# Fitting a helical minibinder to LL-diaminopimelate aminotransferase

How do you grip a surface where aromatic and aliphatic side chains lie among charged groups and exposed backbone? Covering the greasy parts pays, but any polar group that loses its water needs a new partner. That is our problem at this site on bacterial LL-diaminopimelate aminotransferase.

Here is the target: MTQCGAAAIFTPEGQSQVRQHIDYYLENARTILDWAHRTGLKAYGGEDSPYVWLQTPDGCGSWEFFDRMLNEAGVVCTPGVGFGPCGEGYVRLTAFNTHDATREAMEQLAGLSL

And here is our starting minibinder, 88 residues long: QSFEESRRAGNRARLDAKRAELEAANGYDAEVKDIIDRLQALADKPNPARSDIASLGRDLYRVRKKLGVSDADALVFAVDVGQLLLAQ

Backbone model:
């Protein structure tokens, strides 16, 4: 996802356009956070960023959970350890999708064995 | 042209762009070629197996790091490919 050009961001119209795009994706982030709350997994972010950080289940590494989410639920996440050692034990879910795609992904996550 | 046909064409164009990026990589070698062949094979399948998509994603991340791409950019690349293959 590319953002608006720097000059466009500083105009009132440009800032309104950036905010509208962010608000759309933040609604998706809220949907993801609601799913995480229902499953009991700890989740962070999604309030000022369209990324949600999800703590993996006990004993499950970032790449292991990436495999489980893809194999069991057909959802691709980003293993947190790829951002450095502090990211181990987390995955990142993106809210950069349509609302329909996000809702469908959350329904697919019902197939995940937690 | 139906909405679904337009979507598939757009997804395929994005997968072709990912393959082209790998083909143009500094440090291209037989390992990179092998991964490109696997990507192409999965892109040609209507419902590629999830385990094959996951395996390709791990290998894409590893190879892009070997080619000098940052960890974050290698992850984004691998995730994007996985999402595009899954959306076929």
């Amino acid at each position: 996802m590319t953002q608006c050009g720097a000059a466009a961001i500083f105009t009132p119209e440009g800032q309104s356009q950036v905010r509208q795009h962010i608000d759309y994706y933040l609604e998706n982030a809220r949907t993801i956070l609601d799913w995480a709350h229902r499953t009991g997994l700890k989740a962070y972010g999604g309030e000022d960023s369209p990324y949600v950080w999800l703590q993996t289940p006990d004993g499950c590494g970032s790449w292991e959970f990436f495999d489980r989410m893809l194999n069991e639920a057909g959802v691709v996440c980003t293993p947190g350890v790829g951002f450095g050692p502090c990211g181990e034990g987390y995955v990142r879910l993106t809210a950069f999708n349509t609302h329909d795609a996000t809702r469908e992904a959350m329904e697919q996550l019902a197939g995940l064995s937690l | 042209q139906s909405f679904e046909e337009s979507r598939r064409a757009g997804n395929r164009a994005r997968l072709d762009a990912k393959r082209a990026e790998l083909e143009a990589a500094n440090g291209y070698d037989a390992e990179v070629k092998d991964i490109i062949d696997r990507l192409q094979a999965l892109a040609d399948k209507p419902n590629p197996a999830r385990s094959d998509i996951a395996s390709l994603g791990r290998d894409l991340y590893r190879v892009r790091k070997k080619l000098g791409v940052s960890d974050a950019d290698a992850l984004v690349f691998a995730v994007d490919v996985g999402q595009l293959l899954l959306a076929q």

All structures and binding outcomes here come from a structure prediction model, not from experiments.

The binder's third helix lies against target W63, D67, L70 and N71, and its fourth mainly follows the target stretch from G74 to F83. Each trial mutates the best binder so far, which we call the parent, and is compared with it.

## Trial 1: R50W/V79W/Q83S

We begin with R50W/V79W/Q83S, and predicted affinity is much lower. In the parent, binder R50 lies against target L70, N71 and G74, while binder V79 and Q83 meet target V76. The variant cannot be placed reliably. Two tryptophans may crowd the interface, but we cannot separate the three mutations.

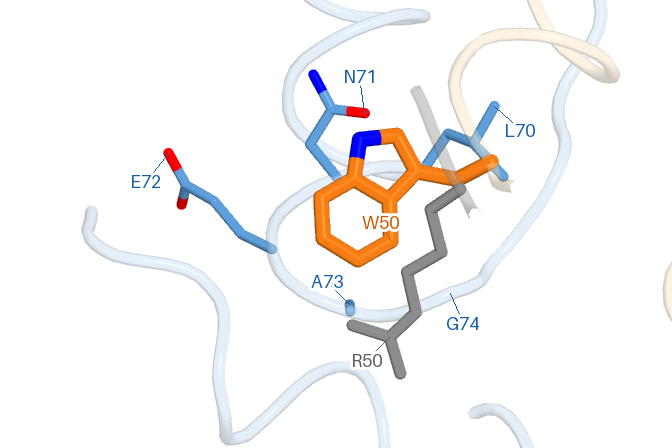
R50W near target L70, N71 and G74, with the old side chain gray, the new one orange and target residues blue. In every panel, a dashed line is a polar contact in that particular model; the discussion ignores those that don't recur across predictions.

## Trial 2: D71N/A72W

D71N/A72W is expected to be a far weaker binder. On helix 4, the parent's D71 grazes target G82, and its A72 sits against target F83. Perhaps tryptophan cannot fit where a methyl group does, though we have no dependable structure to check.

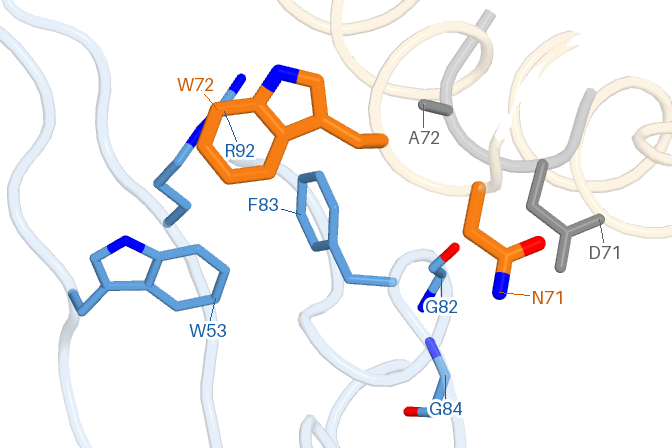
D71N and A72W beside target G82, F83 and R92.

## Trial 3: R50Q

R50Q alone comes out far behind in the prediction. The parent's arginine, on helix 3, offers both a hydrocarbon stem and a hydrogen bond to the backbone of target N71. Shorter, polar glutamine may cover this patch less well, although its position is uncertain.

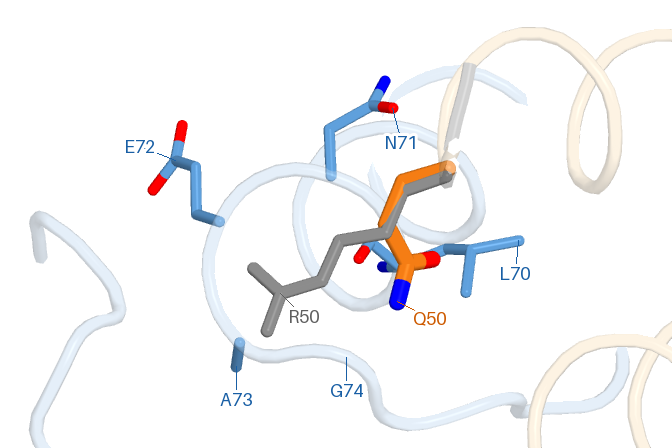
R50Q laid onto the parent's pose, near target L70, N71 and G74.

## Trial 4: R50E

What about an acid there? R50E is predicted to be very harmful. The model settles on no clear arrangement, but a carboxylate is plausibly a poor neighbour for target L70 and the nearby backbone carbonyls.

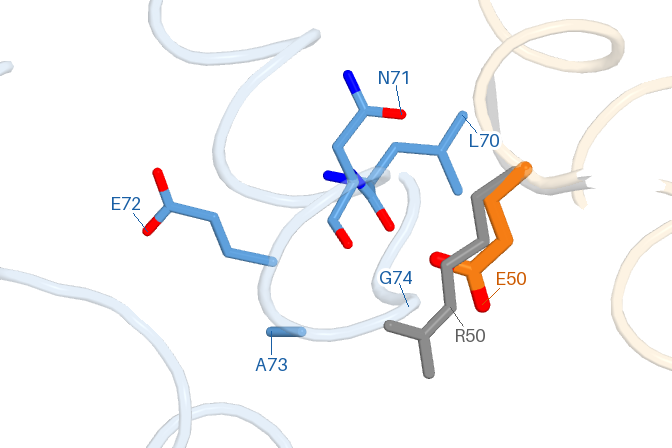
R50E overlaid on the parent's pose, beside target L70, N71 and G74.

## Trial 5: R58E

With R58E, further along helix 3, predicted affinity is much lower. The parent's R58 rests against target W63, hydrogen-bonds to its backbone and forms a salt bridge with target D67. The new contacts are unresolved, but glutamate presumably gives up both polar interactions and brings like charges together.

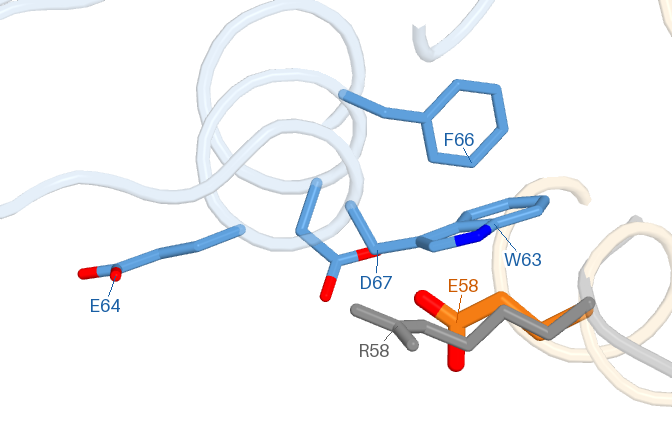
R58E placed on the parent's pose, with target W63 and D67.

## Trial 6: R50T/S51H/L75Y

R50T/S51H/L75Y is expected to hurt badly. The backbone of binder S51 normally hydrogen-bonds to target N71, and binder L75, on helix 4, nestles among target W63, T78, P79, G82 and F83. Tyrosine may overfill that hollow, but the variant has no trustworthy placement, and either other mutation could contribute.

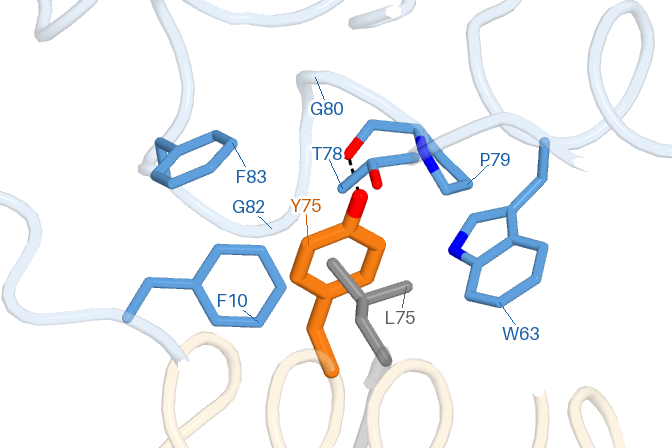
L75Y among target W63, T78, P79, G82 and F83.

## Trial 7: R50K/S51E/D71H

Next, R50K/S51E/D71H comes out behind in the prediction. Two mutations alter residues bonded to target N71, and the third lies near target G82. Lysine keeps the positive charge, yet this combination cannot be positioned with confidence, so the contacts offer no explanation.

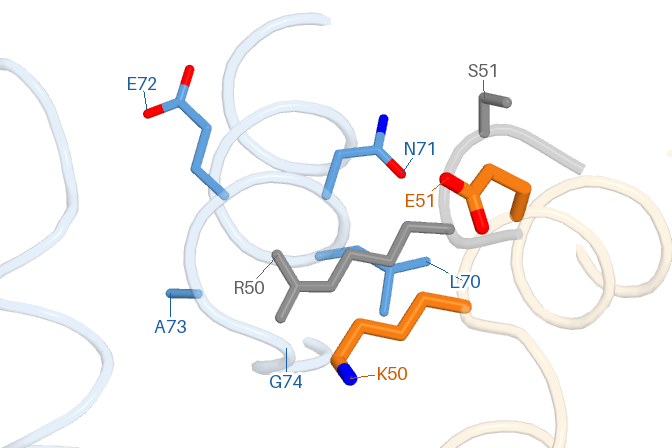
R50K and S51E near target L70, N71 and E72.

## Trial 8: A49S/Y61F

A49S/Y61F is expected to be a much weaker binder. In the parent, A49 is a loop residue without lasting target contact, while Y61, on helix 3, touches target W63 and G82. The lost hydroxyl or the altered loop could matter, and the modelled complex is too uncertain to tell us. Our parent is still the starting design.

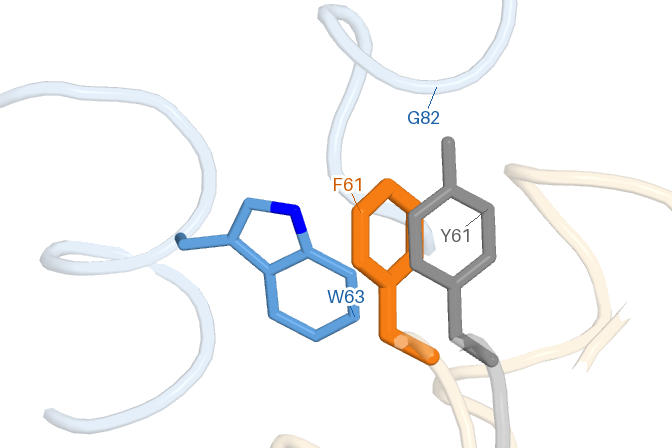
Y61F laid onto the parent's pose, beside target W63 and G82.

## Trial 9: N47S/L75I

With N47S/L75I, predicted affinity is much higher, and we carry both mutations forward. Binder position 47, in a loop, makes no steady contact before or after. Binder I75 keeps target W63, T78, P79 and G82 but loses F83, and binder A72 gains a backbone-to-backbone hydrogen bond with target G82.

Isoleucine is leucine's size, but branches closer to the backbone. That shape may let helix 4 settle into hydrogen-bonding range, though we cannot exclude a contribution from N47S.

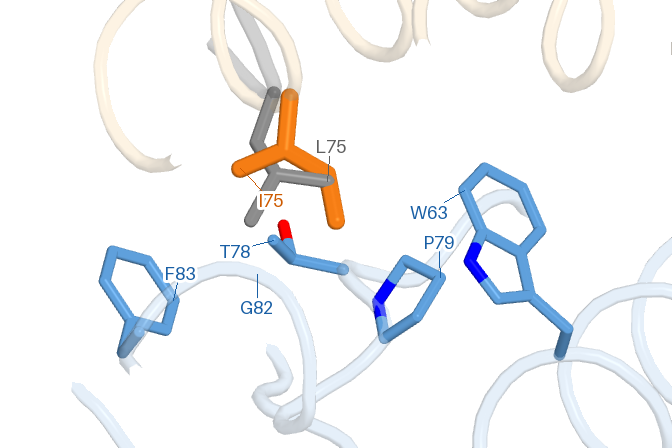
L75I surrounded by target W63, T78, P79, G82 and F83.

## Trial 10: R50K/A72P

R50K/A72P is predicted to be strongly harmful. The lysine still reaches target L70 and G74 but loses N71, hydrogen bond included. The proline still touches target F83, but the backbone bond to target G82 disappears, as we might expect of a residue with no amide hydrogen. Either loss could matter.

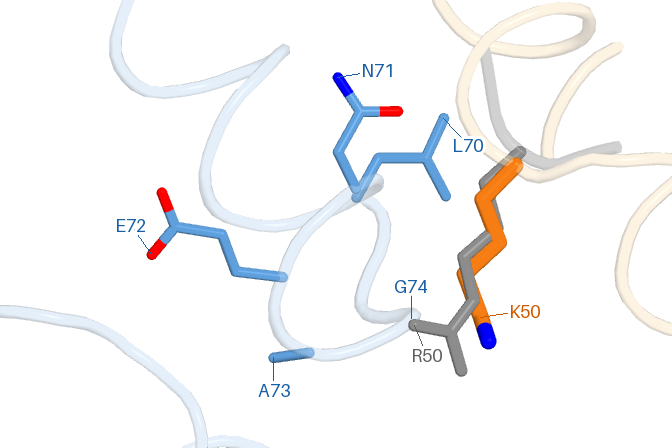
R50K beside target L70, N71 and G74.

## Trial 11: S51Q/I75A

S51Q/I75A falls far behind in the prediction. No reliable complex emerges, but alanine probably leaves empty much of the space that isoleucine fills between target W63 and T78. The change beside target N71 may add to the cost.

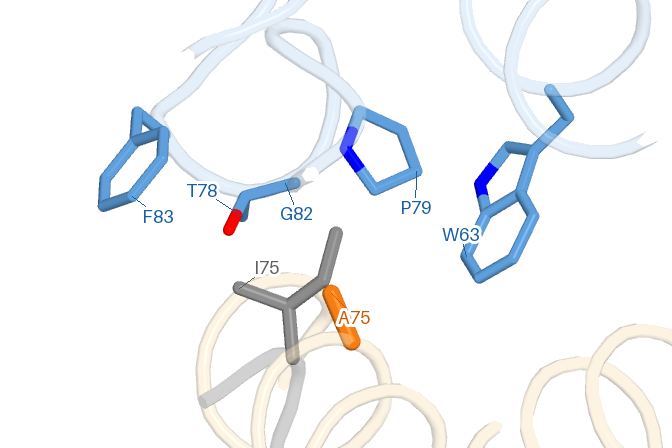
I75A amid target W63, T78, P79, G82 and F83.

## Trial 12: G57A

G57A is expected to help, and this variant becomes the parent. The glycine, on helix 3, only brushes target W63, whereas alanine sits against both W63 and F66 of the target. Here we can credit a single mutation. Its methyl group probably fills a gap by the aromatic rings, and alanine also suits a helix better than glycine does.

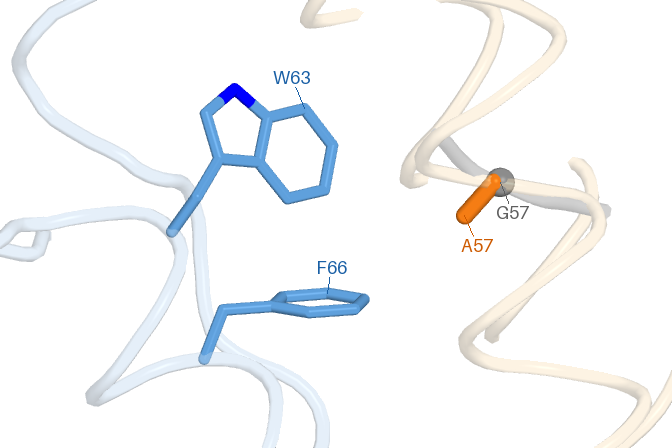
G57A next to target W63 and F66.

## Trial 13: I53A/Y61F

For I53A/Y61F, predicted affinity is far lower. Trimming binder I53, on helix 3, removes its contact with target L70, while binder F61 keeps target W63 and G82. The lost hydrophobic contact is the visible suspect, but Y61F also appears in trial 8, so we cannot clear it.

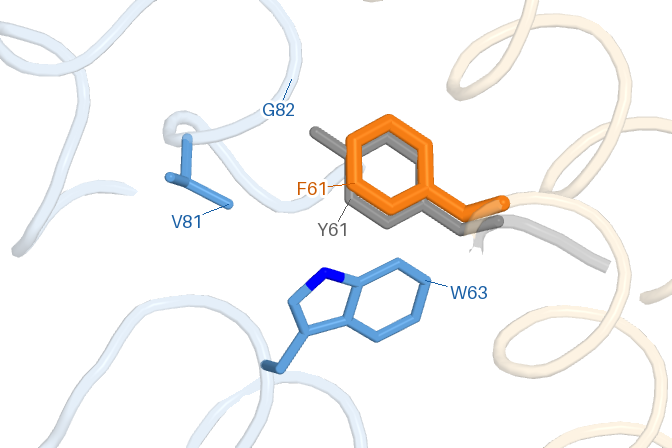
Y61F with target W63, V81 and G82.

## Trial 14: A57V/Y61W/I75V

A57V/Y61W/I75V comes out ahead in the prediction, and all three mutations enter the parent. Binder V57 retains target W63 and F66, and binder W61 retains target W63 and G82. Binder V75 gives up target P79 but keeps W63, T78, G82 and F83, the last of which I75 also touches in the outgoing parent.

Elsewhere, binder R58 now nestles against its salt-bridge partner, target D67, and binder V76 reaches target F83. Growing two side chains while shrinking another may seat the helices more snugly, but the credit belongs to the set.

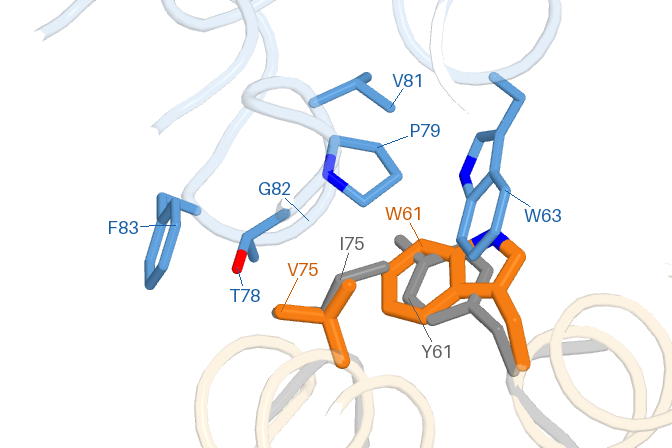
I75V and Y61W near target W63, T78, G82 and F83.

## Trial 15: A54Y/R58N/A72T

A54Y/R58N/A72T is expected to hurt severely. We have only the parent's contacts to trust. Its A54 skims target F66, D67, L70 and N71, where tyrosine may not fit. Asparagine cannot replace the salt bridge to target D67, and threonine might disturb the backbone bond to target G82.

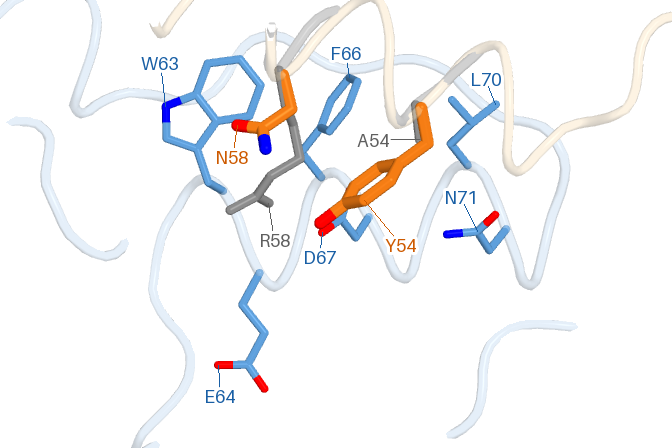
A54Y and R58N overlaid on the parent's pose, with target W63, D67, L70 and N71.

## Trial 16: R50K/W61R

R50K/W61R gives a much lower predicted affinity. The variant's placement is doubtful, but it exchanges a broad aromatic face beside target W63 and G82 for a flexible, charged chain. Lysine may also lose target N71, as in trial 10.

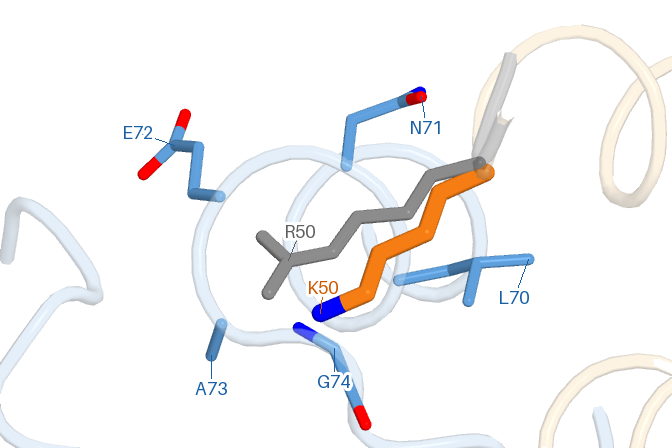
R50K placed on the parent's pose, near target L70, N71 and G74.

## Trial 17: R50L

R50L is predicted to be harmless, about level with the parent, which we keep. Leucine stays against target L70 and N71, without the hydrogen bond or the contact with target G74.

So in this parent, neither the charge nor that bond appears essential. Perhaps nonpolar coverage of the right shape is enough, which glutamine and glutamate would supply poorly. But those appear in an earlier parent, and lysine, threonine and tryptophan are never tried alone.

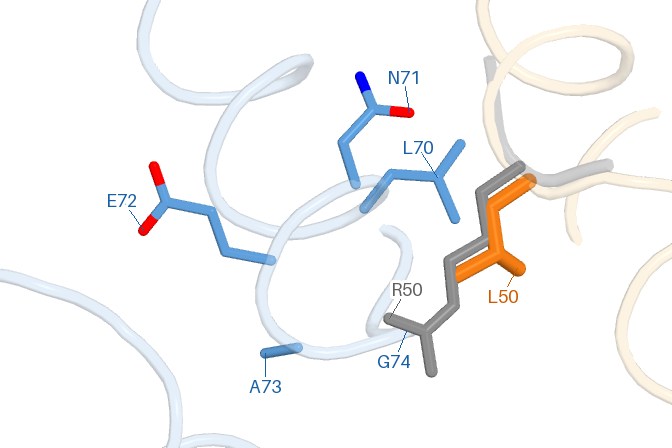
R50L alongside target L70, N71 and G74.

## Trial 18: S51Y/R58M/L86D

S51Y/R58M/L86D is expected to be a far weaker binder, so the parent stands. Methionine cannot form the salt bridge with target D67, aspartate puts a charge where binder L86 covers target L70 and G74, and tyrosine adds bulk near target N71. Without a credible complex, we cannot divide the blame.

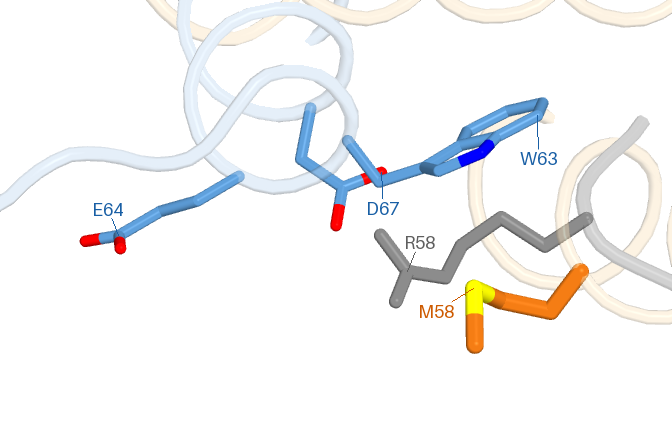
R58M laid onto the parent's pose, beside target W63, E64 and D67.

## What this target wants

The best design overall comes from trial 14. It carries N47S/G57V/Y61W/L75V, its interface is confidently modelled, and its predicted affinity is much higher than that of the start.

Here is its sequence: QSFEESRRAGNRARLDAKRAELEAANGYDAEVKDIIDRLQALADKPSPARSDIASLVRDLWRVRKKLGVSDADAVVFAVDVGQLLLAQ

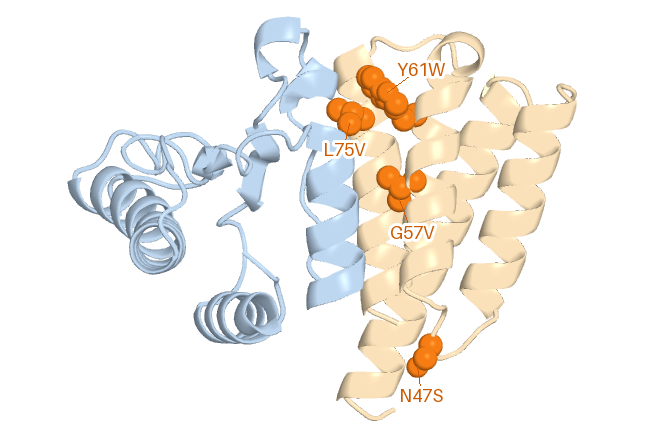
The whole final complex, with the target pale blue, the binder pale orange and side chains that differ from the start as orange spheres.

The predictions favor a closely fitted hydrophobic cluster around target W63. On the binder, that means alanine or valine at 57, tyrosine or tryptophan at 61, and isoleucine or valine at 75, with V57, W61 and V75 the best combination seen. Beside the cluster, they favor arginine at 58, pairing with target D67 and the backbone of target W63.

Toward target G82 and F83, the favored design keeps a small alanine at 72, its backbone free to hydrogen-bond, and valine at 76. Binder V79 and Q83 follow the target's V76 to T78 stretch. Over target L70, it keeps aliphatic side chains at 53 and 86, with arginine or leucine at 50, while the backbone of binder S51 bonds to target N71.

What should we avoid? The clearest predicted penalties are for glutamate at binder position 50 or 58 and glutamine at 50. Combined mutations also warn, less directly, against bulk at 54, 72 or 79, proline at 72, alanine at 53 or 75, tyrosine at 75, phenylalanine or arginine at 61, lysine at 50 and aspartate at 86.